The target was the UPF0311 protein CAK95_06165 from Pseudorhodoplanes sinuspersici, or possibly one domain of it.

Target sequence: MTLISSEPILRITAELADILHFGKTPIGERRVINILGGTVEGPKLTGKILPGGADWQFIRADGAAHVEARYTIESDTGAYILVSSEGVRHGPPDVLARLLTGETVDPSLYYFRTAMRFETGDQTLDWMNRVIAIARGQRERNAVKLDVYEVL

Starting minibinder, 91 residues: SDDEKDEEGLAILDKALSNYKDAVENGVMRGQALDALYYILHVFVDQYDFDLFKAAVQKMADHILTEDLEYLAANVDGKGKEIAEAALAAK

Backbone model:
């Protein structure tokens, strides 16, 4: 028995605004990346990401990115799901430098993982209220793609 | 080899500077371009000898707007901070 589902429960593409740089704060190098929209596909949920969410991200002293995102999904049937996501992105410095210049980089060459929770009032999606999910992320120039797996 | 690694490092910096120039000229995604420069200075340059980045100082002075060099110098530590400060002085 595996702890993580063998297939994704969701595939998410989040469309990102430009990075708002705050500079150094007592927490780290702060930025905010507003989420403009996106798509959600899965066997039990299809829909879109609504505008209004963001990644309240900071760069740690060791150069790793701490990501912390919240956003709303609207299902094709009109249900609303709140997503809370927190994680880390890091890897070999040369790999991350290439990624950040916009080069397509194999996501297996760096570490981008988030833990996700969901909140919804929709009865057909109530199972989402009782799970924790883990996502494998892939950063692109104007988007993040997430393969989302259920912790079993 | 050290020479091969240095060539790769300079190529990455050149790509980041090209993206920055395009972002400034087009008026979009300047924050993403600045993020690449931030990461290069804050993390990536520690892989290299400081002397190997003397050319980087001039490249940054030539291509990066003063306000963004000021941001980088204020918010990057170590070798990257020295490079950003030297680029400001060279403007």
């Amino acid at each position: 028995m595996t702890l993580i589902s063998s297939e994704p429960i969701l595939r998410i593409t989040a469309e990102l605004a430009d990075i708002l740089h705050f500079g150094k704060t007592p927490i780290g190098e702060r930025r905010v990346i507003n989420i403009l929209g996106g798509t959600v596909e899965g066997p039990k949920l299809t829909g879109k990401i609504l505008p209004g969410g963001a990644d309240w991200q900071f760069i740690r002293a060791d150069g790793a990115a701490h990501v912390e995102a919240r956003y709303t999904i609207e299902s094709d049937t009109g249900a609303y799901i709140l997503v809370s996501s927190e994680g880390v992105r890091h890897g070999p410095p040369d790999v991350l430098a290439r990624l950040l210049t916009g080069e397509t980089v194999d996501p297996s060459l760096y570490y981008f993982r988030t833990a996700m929770r969901f909140e919804t009032g929709d009865q057909t999606l109530d199972w989402m209220n009782r799970v924790i999910a883990i996502a494998r992320g892939q950063r692109e120039r104007n988007a993040v793609k997430l393969d989302v797996y259920e912790v079993l | 080899s050290d020479d091969e690694k240095d060539e790769e490092g300079l190529a990455i910096l050149d790509k980041a500077l090209s993206n920055y120039k395009d972002a400034v000229e087009n008026g979009v995604m300047r924050g993403q371009a600045l993020d690449a420069l931030y990461y290069i200075l804050h993390v990536f340059v520690d892989q290299y000898d400081f002397d190997l980045f003397k050319a980087a100082v001039q490249k940054m002075a030539d291509h990066i707007l003063t306000e963004d060099l000021e941001y980088l110098a204020a918010n990057v530590d170590g070798k990257g901070k020295e490079i950003a400060e030297a680029a400001l002085a060279a403007k």

The site spanned the target's helix from Pro93 to Thr101, strand residues including His21, Lys24, Glu29, Arg31 and Ile59, and loops bearing Asp18 and Arg141. All structures and binding changes were computed, and none was measured in the laboratory.

## Variant 1

Following Asn19Thr, Met29Trp and Tyr39Ile, the binder was predicted to bind much more weakly than the starting design. Tyr39, in binder helix 2, had lain against target Pro93, Leu96, Ala97 and Leu100. The smaller isoleucine kept only Leu100 of these and added Ile59, while Thr19 lost the hydrogen bond to the target's Thr101 backbone. Trp29 reached beyond target Asp18 to Ala17 and Asn142, but the weakened hold on the target helix probably mattered more.

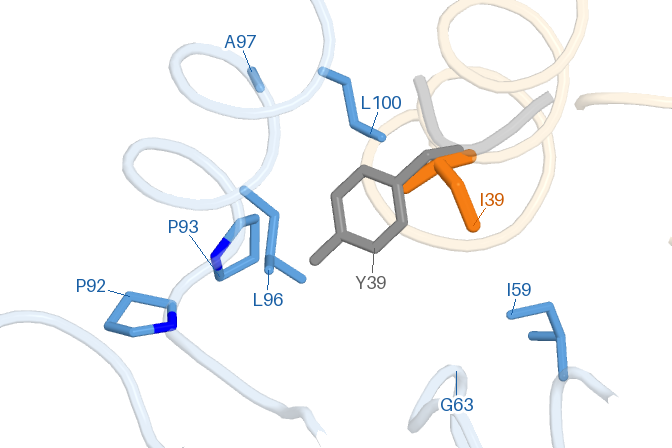
Tyr39Ile near target Ile59, Pro93, Leu96, Ala97 and Leu100, with the old side chain gray, the new one orange and target residues blue. Only one of the repeated predictions is pictured each time, with dashes for its possible hydrogen bonds; the text follows the consensus of the predictions, so the two can differ.

## Variant 2

With Leu34Glu, Phe44Asn and Gln47Glu, predicted binding weakened sharply, and the binder could not be placed reliably. Leu34 had rested on target His21, Phe44 on Pro93, Asp94 and Ala97, and Gln47 on Pro93. Replacing nonpolar side chains with polar ones, and adding an acid near target Asp94, may both have been costly.

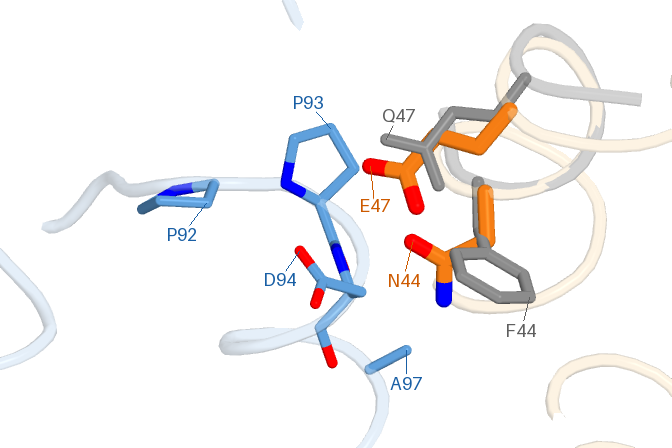
Phe44Asn and Gln47Glu, laid onto the earlier pose, near target Pro93, Asp94 and Ala97.

## Variant 3

Under Asp35Ser, Val43Ile and Ala74Gly, predicted affinity held about steady, and the starting design remained the running best. Ser35 replaced a salt bridge to target Arg31 with a hydrogen bond and gave up contact with Ile19 and His21. Ile43 extended from target Pro93 to Asp62 and Gly63, binder His42 gained hydrogen bonds to the Arg60 and Ala61 backbone, and Gly74 lost a marginal contact with Lys24. Gains and losses may have cancelled.

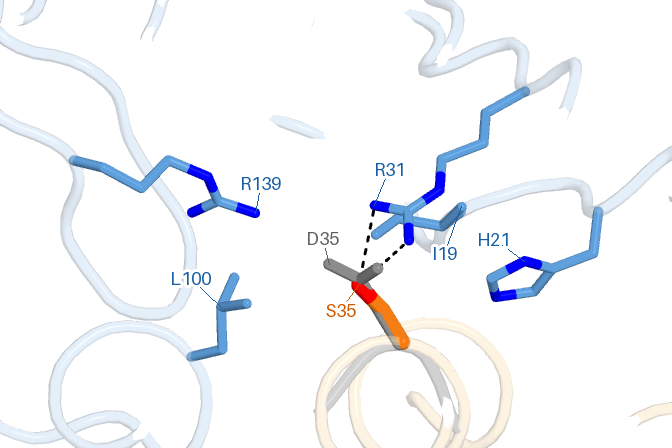
Asp35Ser near target Ile19, His21 and Arg31.

## Variant 4

With Asn19Thr, Gln32Thr and Asn75Asp introduced, predicted affinity fell. Thr19 again lost the hydrogen bond to target Thr101, and the shorter Thr32 bonded to Asp18 but no longer reached Arg141. In helix 4, Asp75 traded a hydrogen bond to the target's Lys24 backbone for a salt bridge with Arg31, which brought it close to the like-charged Glu29. That repulsion may have offset the new pairing.

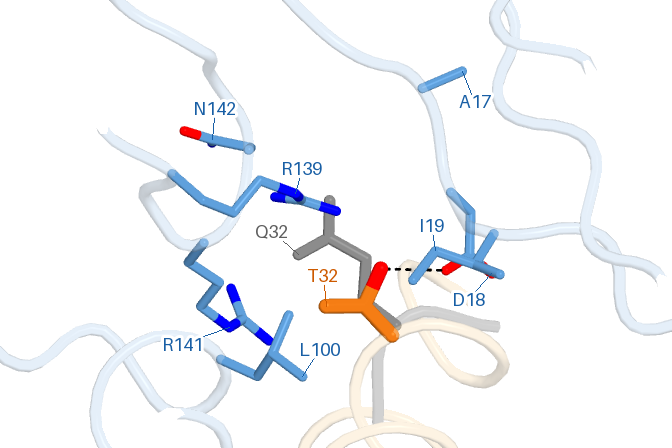
Gln32Thr near target Asp18, Ile19 and Arg141.

## Variant 5

Ile12Glu, Asn19His and Leu34Lys brought a large predicted loss, leaving the binding geometry uncertain. Ile12, in helix 1, had covered target Ala97 and Arg98, Asn19 had bonded to Thr101, and Leu34 had met His21. Charged side chains were probably poor replacements for the aliphatic ones, although no substitution was tested alone.

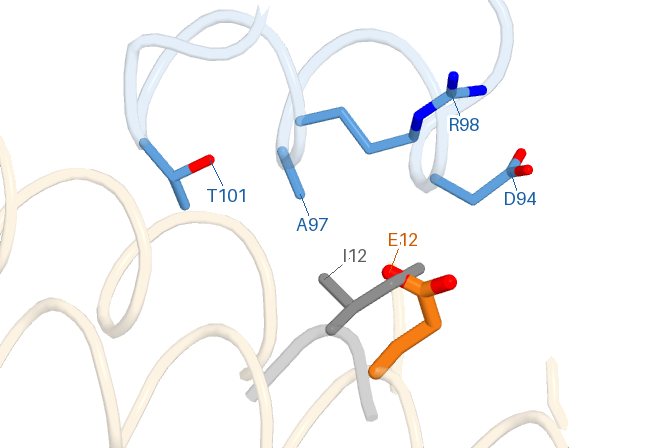
Ile12Glu near target Asp94, Ala97 and Arg98.

## Variant 6

The Lys15Pro, Asp35Ile and Ala74Gln variant was expected to bind far less tightly than the running best, and yielded no dependable complex. Lys15 had leaned on target Thr101, and proline could have distorted helix 1. Isoleucine at 35 could not pair with target Arg31 as aspartate and serine had. Ala74 had only grazed target Lys24.

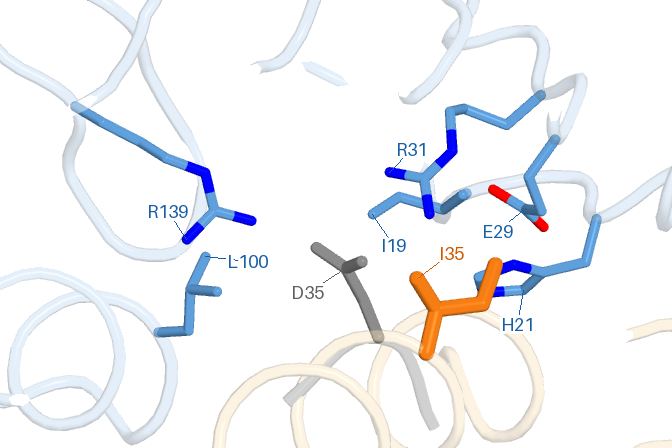
Asp35Ile, laid onto the earlier pose, near target Ile19, His21 and Arg31.

## Variant 7

Following Ala36Arg, Gln47Arg and Asp77Gln, predicted binding was much weaker, with no well-defined arrangement. Ala36 had sat against target Leu100, where a long, charged arginine may not have fitted. Arg47 put a charge at the position that had touched target Pro93, and neutral Gln77 could not keep the salt bridge to Lys24.

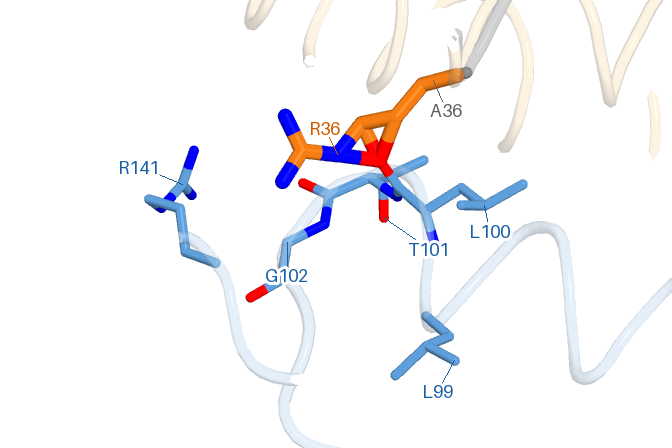
Ala36Arg near target Leu100, Thr101 and Arg141.

## Variant 8

With Lys5Arg, Gln32Asn and Tyr38His, modelled binding weakened. Asn32 kept the hydrogen bonds to target Asp18 and Arg141, but lay against Ile19 instead of Arg141. His38 bonded to target Glu29 yet lost the tyrosine's contact with Ile59, suggesting that the larger ring supplied useful nonpolar surface. Position 5 had no consistent target contact before or after.

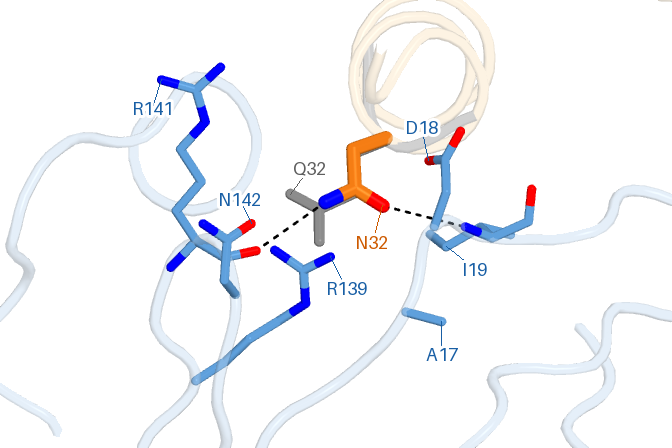
Gln32Asn near target Asp18, Ile19 and Arg141.

## Variant 9

Under Ile12Asp, Ala16Ile and Met29Pro, predicted affinity went down steeply, and the binder's position was unresolved. Aspartate removed the hydrophobic side chain that had covered target Ala97 and Arg98, and Ile16 added bulk where alanine had skimmed Thr101. Proline, replacing a methionine that had touched target Asp18, may also have reshaped the loop before helix 2.

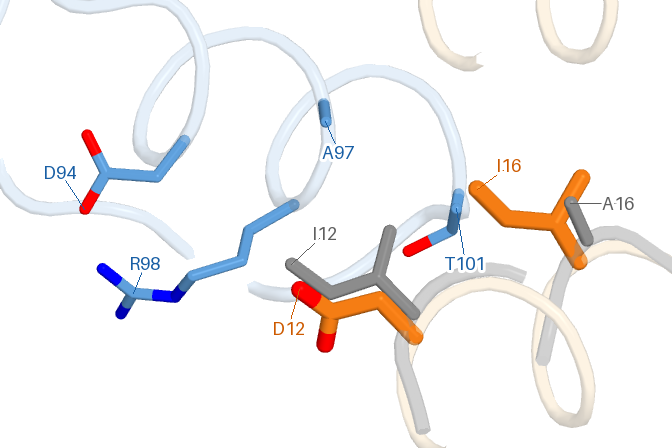
Ile12Asp and Ala16Ile, laid onto the earlier pose, near target Ala97, Arg98 and Thr101.

## Variant 10

With Glu7Ala, His42Lys and Phe44Met introduced, predicted affinity rose, and all three were carried forward in the new running best. His42 had only brushed target Ala61, whereas Lys42 lay against Ile59, plausibly through its aliphatic stem. Met44 remained a nonpolar partner for target Asp94 and Ala97, though it left Pro93. Position 7 made no lasting target contact, and the gain could not be assigned to one substitution.

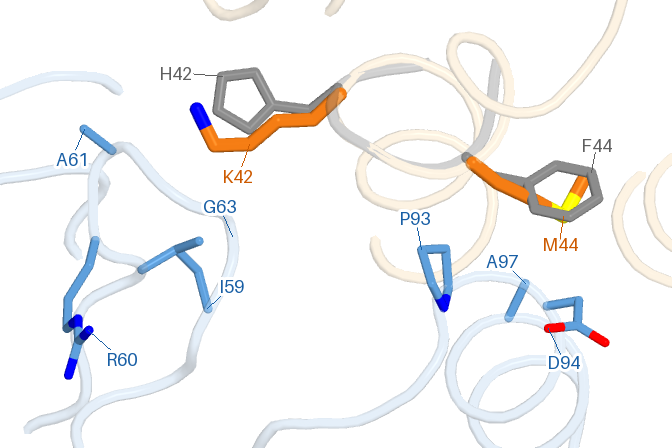
Phe44Met and His42Lys near target Ile59, Ala61, Pro93, Asp94 and Ala97.

## Variant 11

Gln32Asn, Tyr38Trp and Tyr39Leu produced a large predicted loss against the new running best, with no credible placement of the binder. Asn32 shortened the side chain that had reached target Arg141. Tryptophan may have fitted poorly over target Glu29 and Ile59, while leucine probably could not span Pro93 to Leu100 as Tyr39 had.

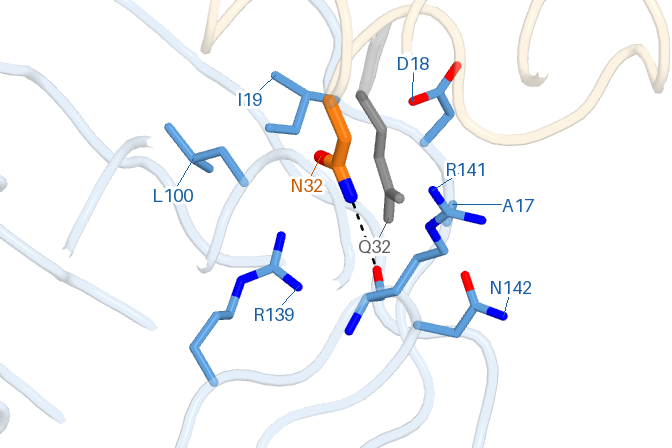
Gln32Asn near target Asp18, Ile19, Arg139 and Arg141.

## Variant 12

The Gly31Arg, Asp35Trp and Ala36Trp variant was predicted to bind far less tightly, and its orientation was uncertain. The backbone of binder Gly31 had hydrogen-bonded to target Asp18 and His21, Asp35 had paired with target Arg31, and Ala36 had met Leu100 and Thr101. Large side chains on this closely fitted face probably held helix 2 away from the target.

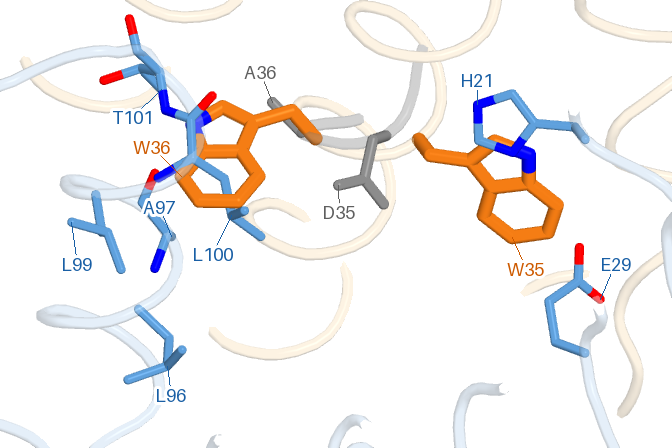
Asp35Trp and Ala36Trp, laid onto the earlier pose, near target His21, Glu29, Leu100 and Thr101.

## Variant 13

Following Ala16Ile, Asn19Tyr and Gln47Ala, the binder was expected to bind much more weakly. Tyr19 touched target Thr101 without asparagine's hydrogen bond, and Ile16 made only glancing contacts. Binder Ile12 lost target Ala97 and Arg98, and Lys15 lost Thr101, suggesting that the added bulk displaced helix 1. Ala47 still met target Pro93.

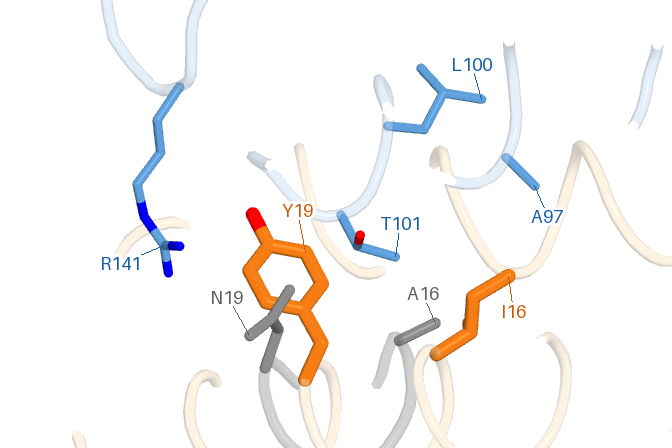
Asn19Tyr and Ala16Ile near target Ala97, Leu100 and Thr101.

## Variant 14

With Asp2Glu, Gly27Lys and Met60His, predicted binding improved, and these substitutions joined the running best. They lay in helix 1, a loop and helix 3, respectively, and none touched the target consistently before or after. Binder Ala36 lost its contact with target Thr101. The contacts did not explain the gain.

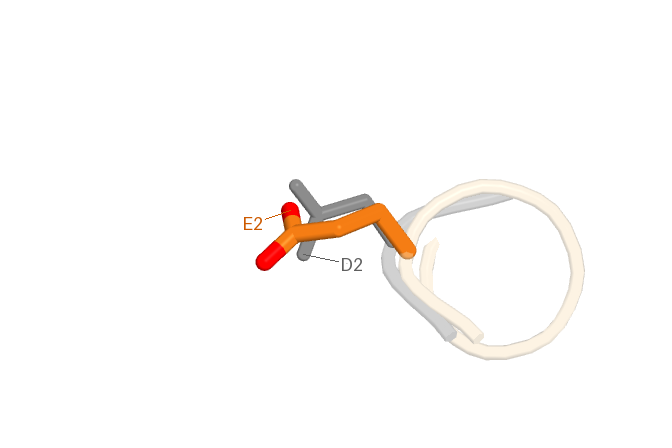
Asp2Glu, with no target residue close enough to be drawn.

## Variant 15

Under Leu34Val, Asn75Leu and Asp77Val, computed affinity dropped sharply. The shorter Val34 scarcely reached target His21. Leu75 stayed against target Gly23 and Lys24 but could not form asparagine's hydrogen bond, and Val77 lost the salt bridge to Lys24. Binder Tyr38 and Lys42 gained polar contacts with target Glu29 as Tyr71 lost its own, but these apparently did not compensate.

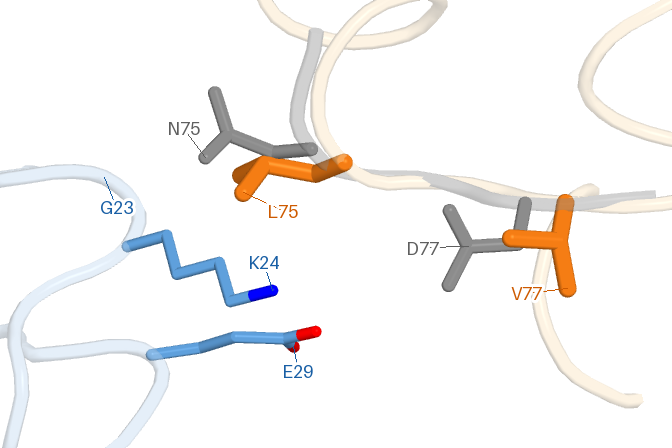
Asn75Leu and Asp77Val near target Gly23, Lys24 and Glu29.

## Variant 16

With Met29Asp, Gln32Asp and Asp77Ser introduced, predicted affinity fell substantially. Asp29 left target Asp18, and Asp32 bonded to His21 instead of Asp18 and Arg141. The backbone hydrogen bonds from binder Arg30 and Gly31 to Asp18 also disappeared, consistent with repulsion of that target residue by the new acids. Ser77 lost the pairing with target Lys24.

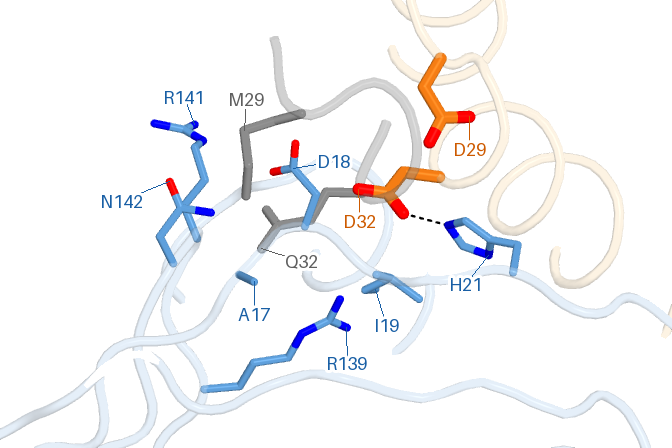
Gln32Asp and Met29Asp near target Asp18, His21 and Arg141.

## Variant 17

Lys15Asn, Tyr38Lys and Tyr39Met led to a large predicted loss. Lys38 formed a salt bridge with target Glu29, but lost Ile59 and approached the like-charged Arg31. Met39 kept target Leu96, Ala97 and Leu100 without reaching Pro93. Asn15 bonded to target Thr101, while binder Asn19 shifted its bond to Arg141 and Ile12 lost Ala97 and Arg98. The new polar contacts seemed a poor exchange for the lost packing.

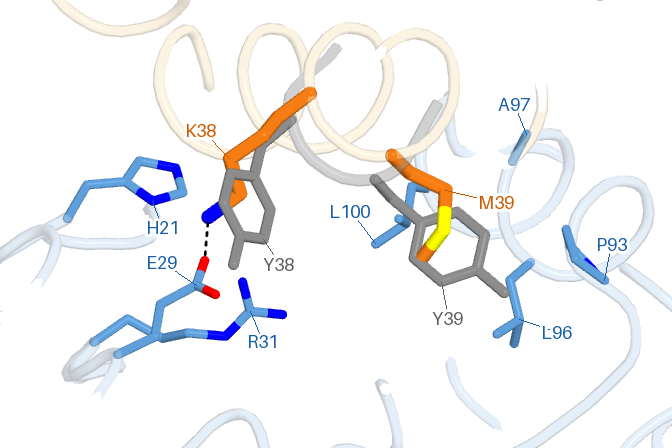
Tyr39Met and Tyr38Lys near target Glu29, Arg31, Pro93, Leu96 and Leu100.

## Variant 18

The Ile12Ala, Gly31Gln and Tyr39Leu variant was modelled to bind far less tightly than the running best, without a trustworthy bound position. Alanine removed most of the side chain that had covered target Asp94, Ala97 and Arg98, and leucine again shortened the reach of position 39. Glutamine may have crowded the close approach of binder Gly31 to target Asp18 and His21.

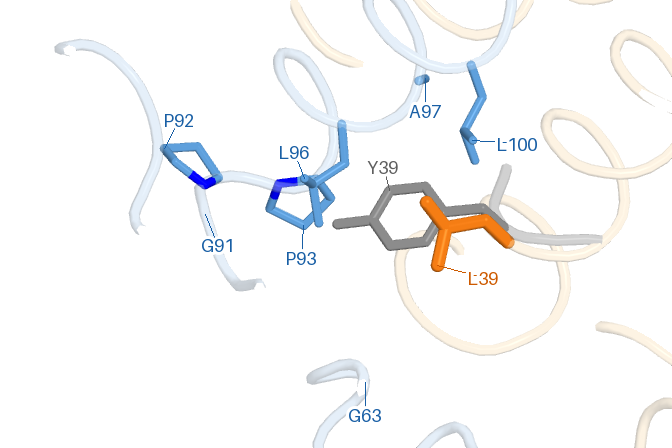
Tyr39Leu near target Pro93, Leu96, Ala97 and Leu100.

## The final design

Variant 14 was the overall best, predicted to bind far better than the starting design and with a confidently modelled interface. It carried Asp2Glu, Glu7Ala, Gly27Lys, His42Lys, Phe44Met and Met60His.

Final sequence: SEDEKDAEGLAILDKALSNYKDAVENKVMRGQALDALYYILKVMVDQYDFDLFKAAVQKHADHILTEDLEYLAANVDGKGKEIAEAALAAK

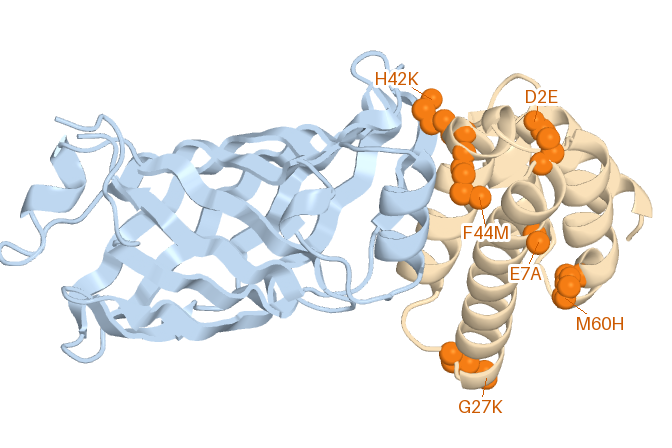
The whole final complex, with the target pale blue, the binder pale orange and side chains that differ from the start as orange spheres.

## What the target wanted from a binder

Because substitutions were always combined, these preferences were inferences. Against the target helix, the predictions favored hydrophobic bulk at binder position 12, a full-length tyrosine at 39, small residues at 16 and 36, and nonpolar side chains at 43 and 44. Lys15 and Asn19 completed this patch at target Thr101.

Around target Asp18, His21 and Arg141, they favored Met29, Gly31, Gln32 and Leu34, with the binder backbone close enough to hydrogen-bond to Asp18. Across the strands, they favored a small polar residue at 35 facing target Arg31, Tyr38 and Lys42 over Ile59, and Asn75 and Asp77 paired with Lys24. Binder Tyr71, which met target His21, Gly23 and Glu29, was never varied.

The predictions disfavored bulk at 16, 31, 35 and 36, charges at 12 and 34, acids beside target Asp18, prolines at 15 and 29, and aliphatic replacements for Tyr39. New salt bridges were accompanied by predicted losses when they placed a charge near both target Glu29 and Arg31. Overall, the predictions favored keeping the central contacts of helix 2 and varying the interface's edge and the positions beyond it.